Nanobody design against a Rib/alpha-like domain-containing protein

The starting design was a 112-residue nanobody (VHH) that sat with its framework, CDR2 and CDR3 against a surface made mostly of loops. Its target was a Rib/alpha-like domain-containing protein from Limosilactobacillus balticus, possibly represented here by a single domain.

Target sequence: DKYAPEGQTINTKTGVVPDPADGIKNKDELPAGTKYTWKDTPDVSTEGNKPATVVVTYPDGSRDEVPVTVHVTKPSTASD

Starting nanobody: EVQLVESGGGLVQAGGSLRLSCVASGIAVRKNDLAWYRQPPGNERDWVATIQDVDTYYADSVKGRFTVSRDNAKNTLYLQMNSLEPEDTATYYCWDINKYIWGQGTLVTVSS

Backbone model:
Amino acid sequence: DKYAPEGQTINTKTGVVPDPADGIKNKDELPAGTKYTWKDTPDVSTEGNKPATVVVTYPDGSRDEVPVTVHVTKPSTASD
Amino acid sequence: EVQLVESGGGLVQAGGSLRLSCVASGIAVRKNDLAWYRQPPGNERDWVATIQDVDTYYADSVKGRFTVSRDNAKNTLYLQMNSLEPEDTATYYCWDINKYIWGQGTLVTVSS
């Protein structure tokens, strides 16, 4: 294990699947060309803290699975 | 200025179909993540469907009956609603996820 990706909580809104890269705190320590995917699409259908797993795939094809929390809230009805 | 304008709502009998439109200005529909929400009378605004790039997602209550799509040439987001039920009665809103902008809504009433 040459790399140690660190997970972090992602905030999102109902119906919005967040970018899995946002769940990795230390992306700057990982090699260029690293890819981030969801192991399974997070459940963003209802509010709450939802468990999810980011798959970090390095340029050499090796992978890490990083547990993260996706915090889901309803969007404000006010336009910004 | 970014604006989203919904249309296509109306009164329809249960089992019927409607297509809602959301015409955008100030943004390109092809470049933005977009969603449909609905607000039943006296209730909170609930998520219905989302289009993010080529991926679409649906609330369980509408899966298999509703289809979200876009027409980039017309800068328009659509919601095709089939097999409508009285529980689908709501004001339907278009939402630009990236700009955090809502449309004004279009009312859909489904009678039994």

All structures and outcomes were computed rather than measured, so every effect on binding is a prediction. Numbering runs sequentially along each chain, not by an antibody scheme, and residues belong to the nanobody unless marked as the target's.

In the framework, Y37 hydrogen-bonded to target T14 and touched target P75, while W47 covered target T14, G15 and S45. E44 and D46 formed salt bridges with target K74, R45 met target T77, and W102 lay along target P75 to T77. In CDR2, T50 and Q52 hydrogen-bonded to the backbones of target G15 and V17, respectively, and Y57 rested on target V17. In CDR3, W95 contacted target K13, V16 and P75, I97 touched target V16, and Y100 reached target K13, P75, S76 and D80.

In each round, a script mutated the best design so far, called the template. Mutations were carried forward only where stated.

1. Q52R/I97M/Y100D decreased predicted affinity. The mutations put charges in place of the glutamine bonded to target V17 and the tyrosine lying against target K13 and P75, and reshaped the side chain beside target V16. The variant could not be placed reliably on the target, and the loss could not be assigned to one mutation.

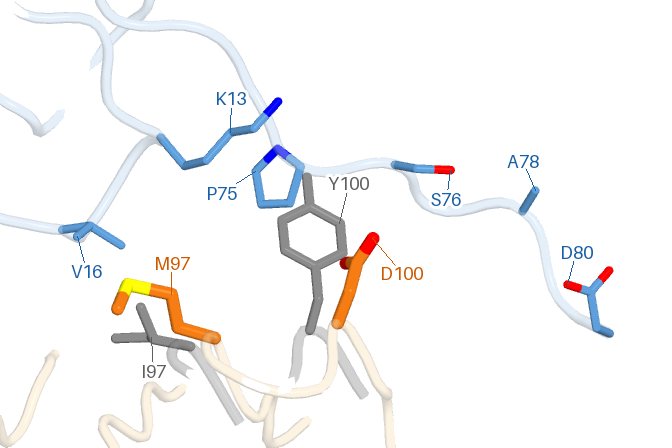
Y100D and I97M near target K13, V16, P75, S76 and D80, with old side chains in gray, new ones in orange and target residues in blue. The close-ups each come from a single predicted structure, whose polar contacts are dashed; only those that persist from model to model count as bonds in the text.

2. Q52D was expected to hurt binding badly. Glutamine had hydrogen-bonded to the backbone of target V17, whereas aspartate gave no dependable bound structure. Being shorter, charged and normally unable to donate a side-chain hydrogen bond, aspartate was probably a poor partner for that backbone.

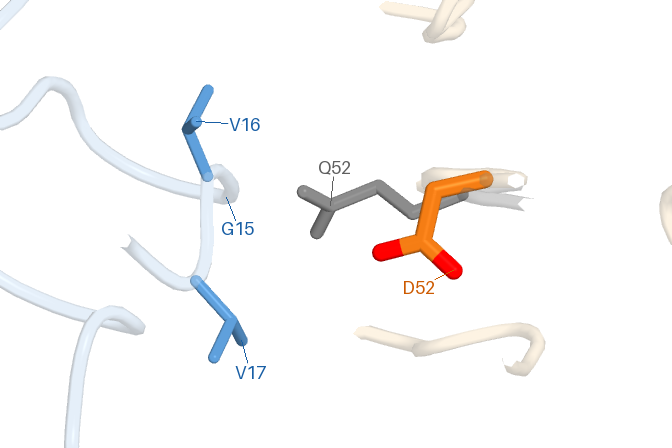
Q52D beside target G15, V16 and V17, with the variant laid onto the template's pose.

3. N98E/Y100S increased predicted affinity and became the template. Position 98 had no lasting contact before or after. Serine gave up the tyrosine's packing against target K13, P75, S76 and D80, along with its hydrogen bond to the backbone of target S76. Those contacts were apparently dispensable, though their loss did not explain the gain.

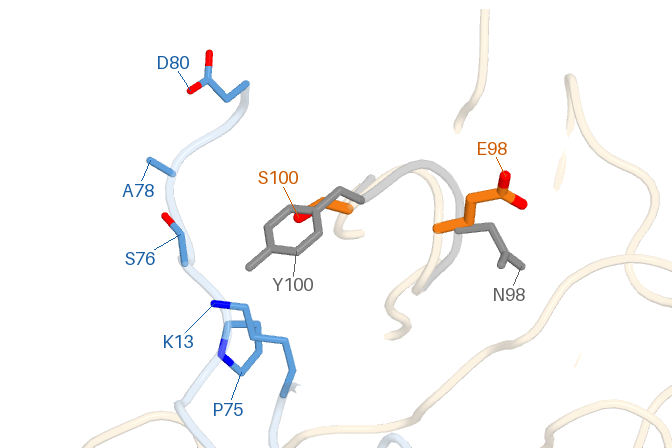
Y100S and N98E, shown with target K13, P75, S76 and D80.

4. W95L was far inferior to the template by the score. Tryptophan had lain against target K13 and P75, and with leucine the binding mode became uncertain. A broad indole ring can cover both a proline ring and the hydrocarbon stem of a lysine, a span that leucine probably could not match.

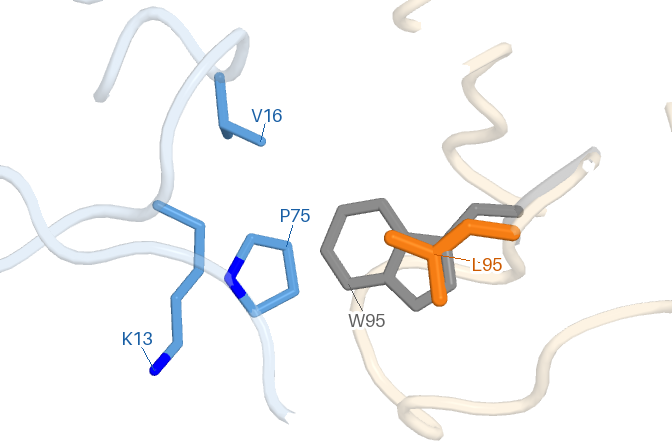
W95L next to target K13, V16 and P75.

5. With Q52Y/Y57A/I97V, predicted affinity decreased sharply. A bulky ring replaced the amide bonded to target V17, while the side chains covering target V17 and V16 both shrank. No reliable complex emerged, and any of these mutations could have disturbed the fit around the two valines.

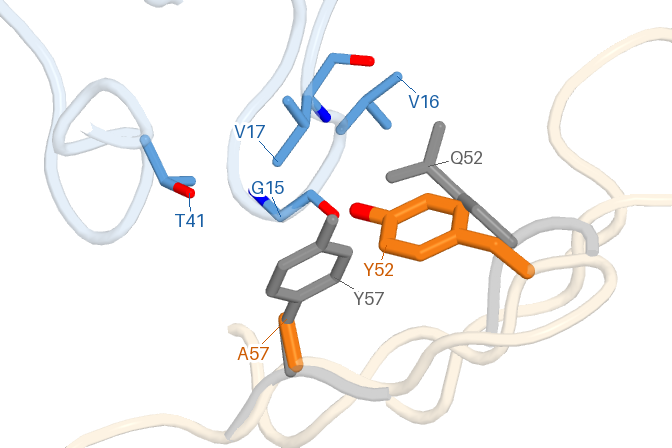
Q52Y and Y57A overlaid on the template's pose, near target G15, V16, V17 and T41.

6. S100E was expected to help greatly and was carried forward. Neither serine nor glutamate touched the target consistently. Elsewhere, Y57 gained packing against target T41, Y37 lost a hydrogen bond to target T14 while keeping the backbone one, and E44 came close to the like-charged target E47. These mixed shifts did not account for so large a gain.

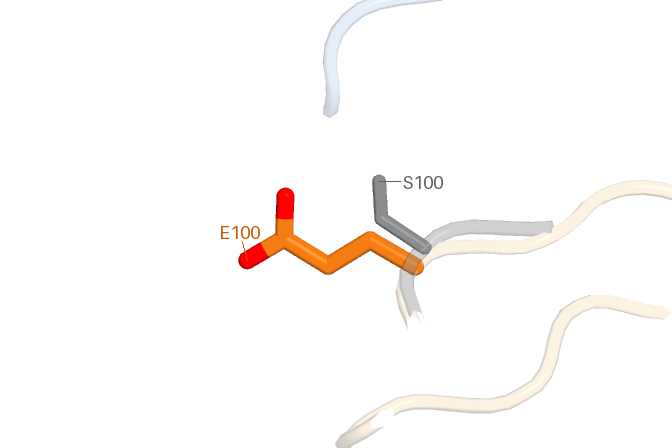
S100E, with no target residue near enough to be drawn.

7. Y57I/I97M was inferior by the score. Tyrosine had rested on target V17 and T41, but isoleucine only grazed target G15, V17 and V44. Methionine kept the contact with target V16, which W95 now also reached. Poorer packing at position 57 was the likelier cause, although the two mutations were not separated.

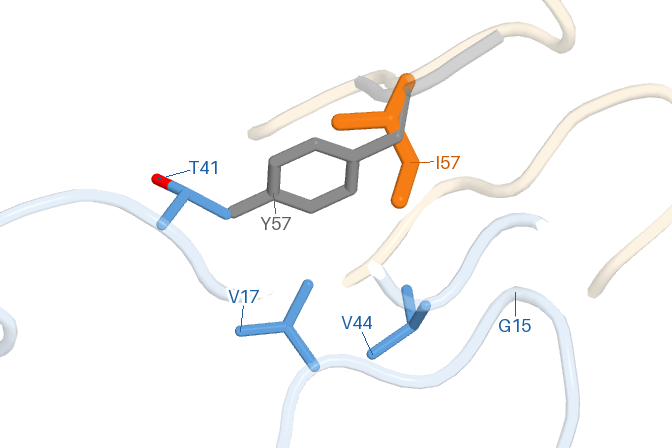
Y57I among target G15, V17, T41 and V44.

8. T50S left predicted affinity essentially unchanged, and the template kept its threonine. Serine preserved the hydrogen bond to the backbone of target G15 but lost the packing against that residue. This suggested that the hydroxyl shared by both side chains was sufficient, and that threonine's methyl group added little.

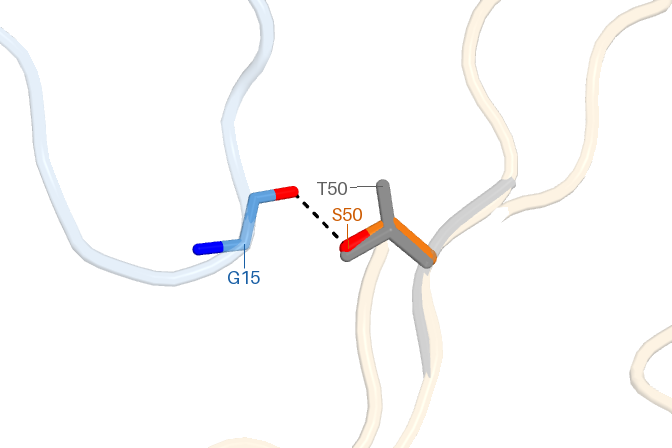
T50S beside target G15.

9. A28L/Q52R brought a large decrease in predicted affinity. Position 28, in CDR1, made no steady contact in either form. Arginine still hydrogen-bonded to the backbone of target V17 but lost the packing that glutamine had by now gained there. T50 also stopped packing against target G15, as did Y57 against target T41, so the longer, charged side chain may have unsettled CDR2.

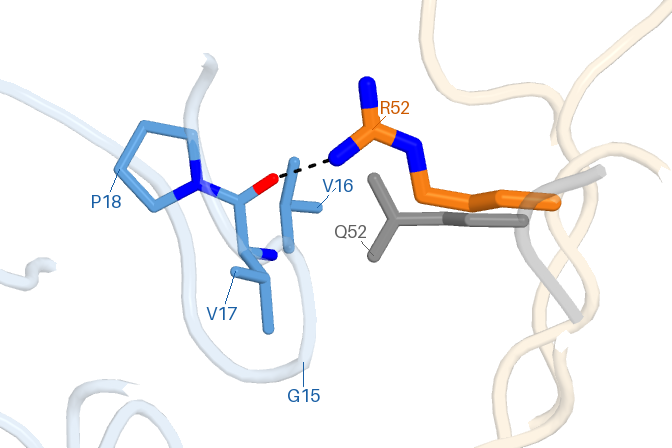
Q52R alongside target G15, V16, V17 and P18.

10. K31S/T50S/I97M was superior by the score, and all three mutations entered the template. Position 31 had no regular target partner before or after, S50 kept the backbone bond to target G15, and M97 took over the contact with target V16. W95 gained packing against that same valine, and E44 no longer sat close to target E47. Since T50S alone had been neutral, the benefit plausibly came from K31S, I97M or the combination.

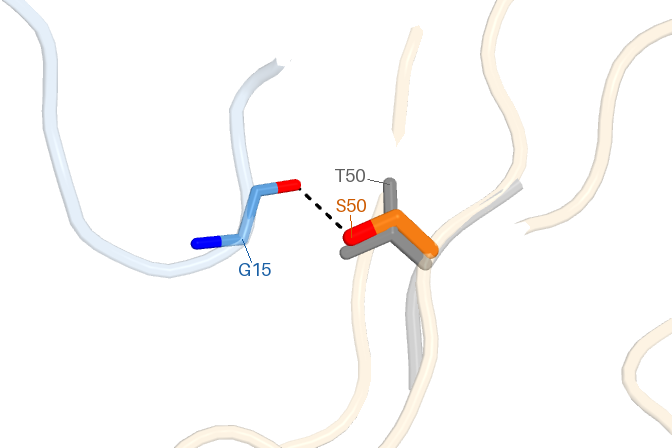
The T50S mutation, shown with target G15.

11. Q52F was expected to hurt severely. Glutamine had both packed against target V17 and hydrogen-bonded to its backbone, and the phenylalanine variant found no convincing placement. Its ring cannot form that bond, and extra hydrophobic surface was apparently no substitute, even next to a valine.

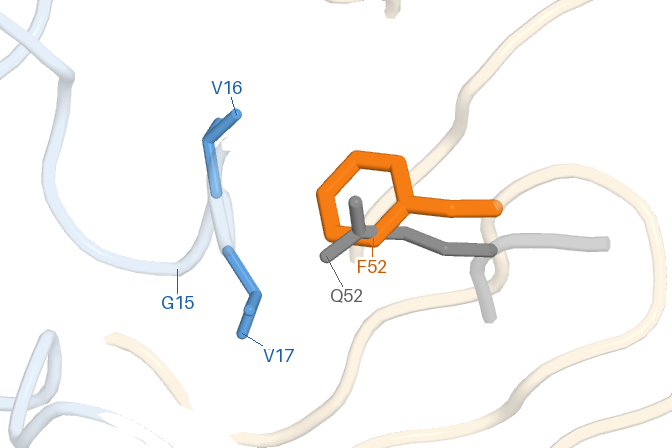
Q52F near target G15, V16 and V17.

12. Predicted affinity decreased steeply with S50T/Q52L/Y57D. The complex was too uncertain to reveal new contacts. Threonine had already served at position 50, so suspicion fell on the other mutations: leucine removed the amide bonded to target V17, and aspartate put a charge where a ring had covered target V17 and T41.

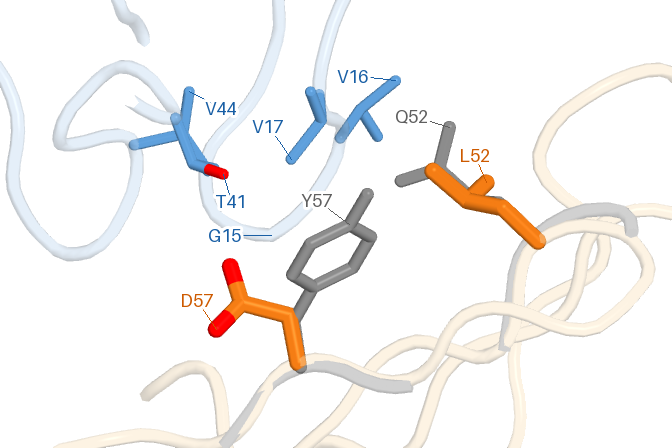
Q52L and Y57D superimposed on the template's pose, with target G15, V16, V17, T41 and V44.

13. S50T/Y57D/W95L came out far inferior by the score. It removed the aromatic side chains lying on target V17 and T41 and on target K13, V16 and P75, and yielded no trustworthy pose. W95L had been very damaging alone, so this round said little about Y57D itself.

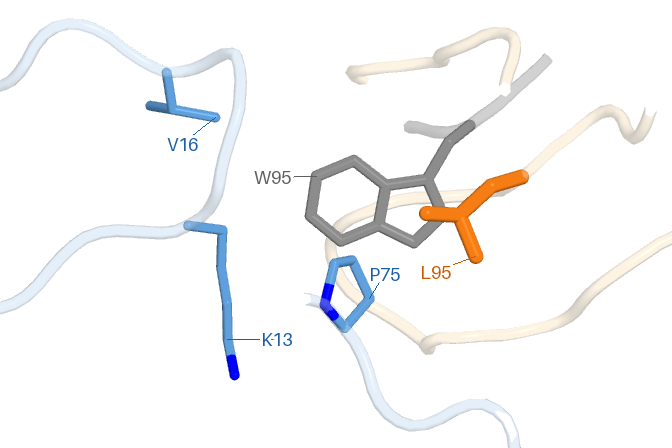
The W95L mutation, shown with target K13, V16 and P75.

14. Q52H/Y57Q greatly decreased predicted affinity. Histidine kept neither the hydrogen bond nor the packing with target V17, and Q57 touched that valine but no longer reached target T41. W95 lost contact with target V16, while Y37 regained a hydrogen bond to target T14. Polarity alone seemed insufficient at position 52, though the missing ring at 57 may also have mattered.

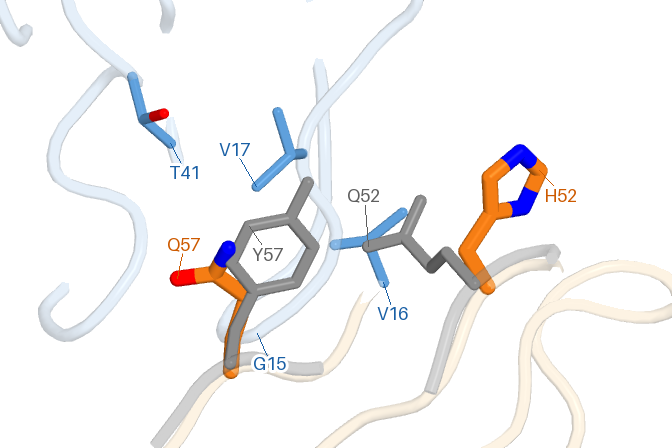
Y57Q and Q52H beside target G15, V16, V17 and T41.

15. M97F was expected to hurt a great deal. Phenylalanine kept methionine's contact with target V16 and added one with target K13. Q52 also gained packing against target V16, and Y37 a hydrogen bond to target T14. These additions did not explain the loss, but a rigid ring may have fitted less well than an aliphatic chain such as methionine or isoleucine.

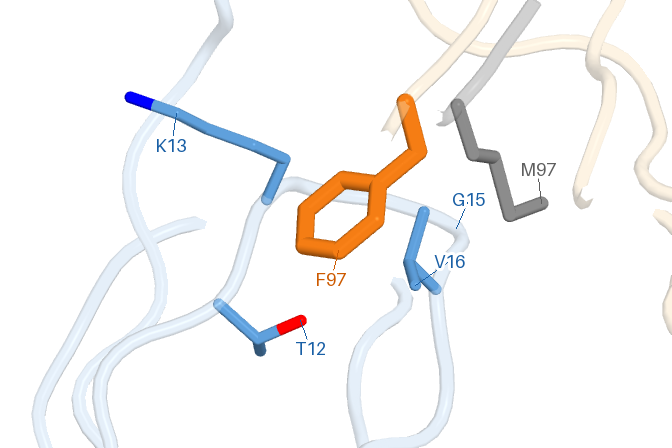
M97F among target T12, K13, G15 and V16.

16. S50V was much inferior to the template by the score. Serine had hydrogen-bonded to the backbone of target G15, and the valine variant had no well-defined binding mode. Valine is close in shape to the tolerated threonine but has a methyl in place of the hydroxyl, which strongly suggested that this position needed the hydrogen bond.

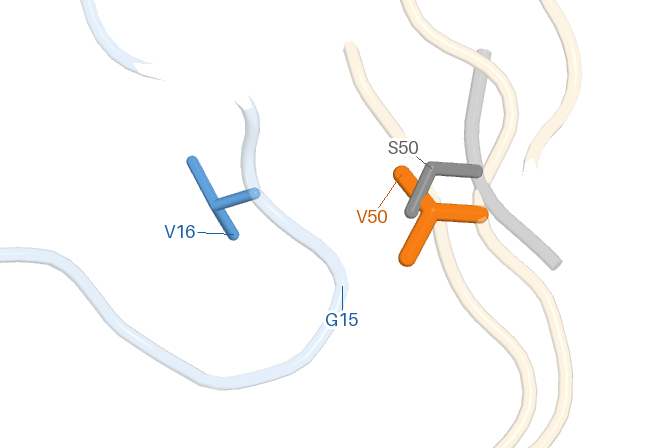
S50V next to target G15 and V16.

17. For Q52F/E100D, the decrease in predicted affinity was large. Q52 had held target V17, E100 had made no stable contact, and the variant could not be positioned with confidence. Q52F had done similar damage by itself, so the effect of shortening the acid at position 100 remained unknown.

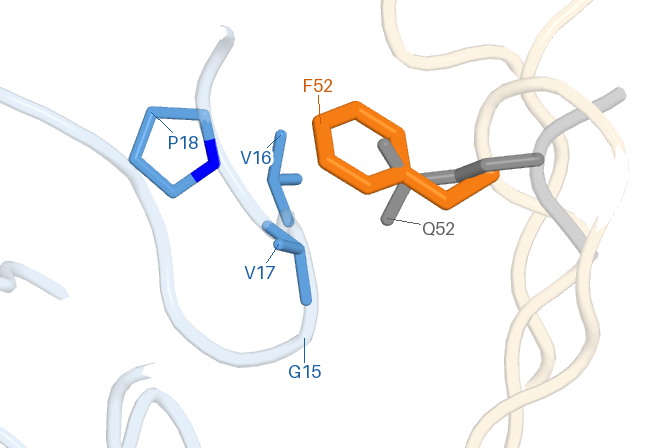
Q52F placed on the template's pose, near target G15, V16, V17 and P18.

18. Y57I/W95F was expected to hurt substantially. Isoleucine merely brushed target G15, V17 and V44, where tyrosine had covered target V17 and T41. F95 retained target P75 but lost target K13 and V16. Both smaller side chains appeared to leave surface uncovered, which a new contact between Q52 and target V16 did not offset.

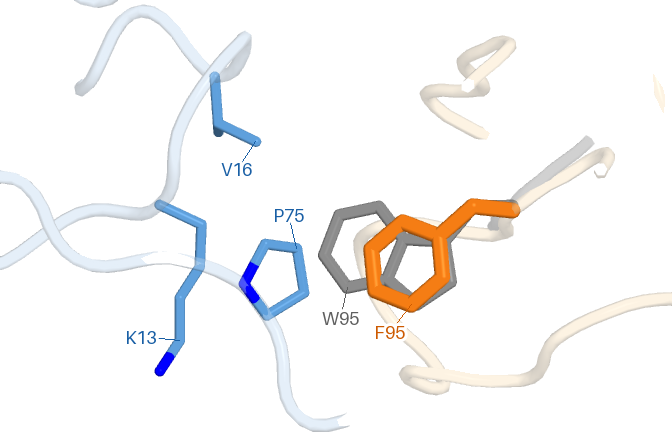
W95F beside target K13, V16 and P75.

19. By the score, Y57R/W95F was far inferior. Arginine stayed against target V17 but lost target T41, F95 again kept only target P75, and Q52 again picked up target V16. The shared pattern suggested that a phenyl ring was too small at position 95, although W95F was never tested alone.

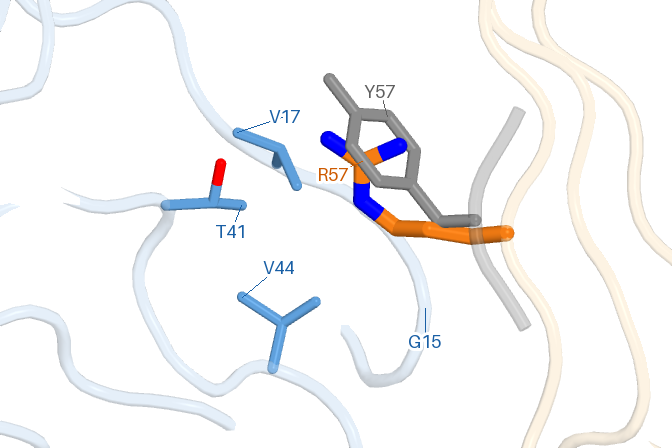
Y57R near target G15, V17, T41 and V44.

The best design was the template from round 10, which differed from the start by K31S/T50S/I97M/N98E/Y100E. It was far superior to the starting design by the score, and its interface was modeled with confidence.

Final nanobody: EVQLVESGGGLVQAGGSLRLSCVASGIAVRSNDLAWYRQPPGNERDWVASIQDVDTYYADSVKGRFTVSRDNAKNTLYLQMNSLEPEDTATYYCWDMEKEIWGQGTLVTVSS

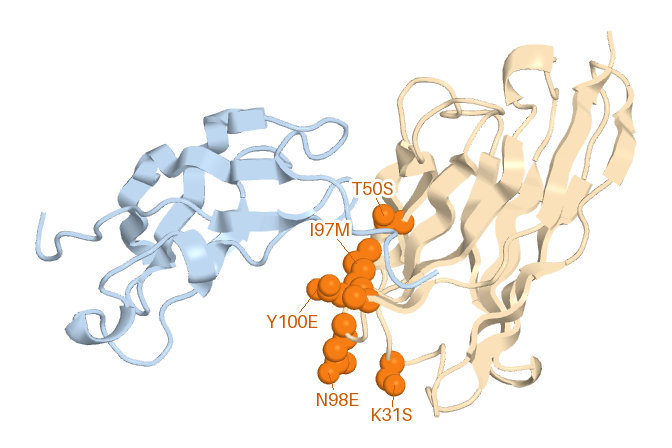
The whole final complex, with the target in pale blue, the nanobody in pale orange and the side chains of K31S/T50S/I97M/N98E/Y100E as orange spheres.

The predictions favored a binder that hydrogen-bonded to the backbone of target T14 to V17 and covered the nonpolar surfaces nearby. The framework supplied much of the interface and was never varied: Y37 and W47 around target T14, E44 and D46 at target K74, and R45 and W102 along target P75 to T77. At the margin, glutamate was strongly preferred to serine at position 100 despite making no steady contact, while K31S and N98E appeared only within a successful combination.

At the center, the predictions favored a small hydroxyl side chain, serine or threonine, at position 50 for target G15, and glutamine at 52 for target V17. They favored tryptophan at 95 across target K13, V16 and P75, and methionine or isoleucine at 97 against target V16. Tyrosine at 57 appeared best for target V17 and T41, though it was only ever replaced alongside other mutations. They argued against removing the hydroxyl at 50, replacing the glutamine at 52, giving up the large rings at 57 and 95, or introducing phenylalanine at 97.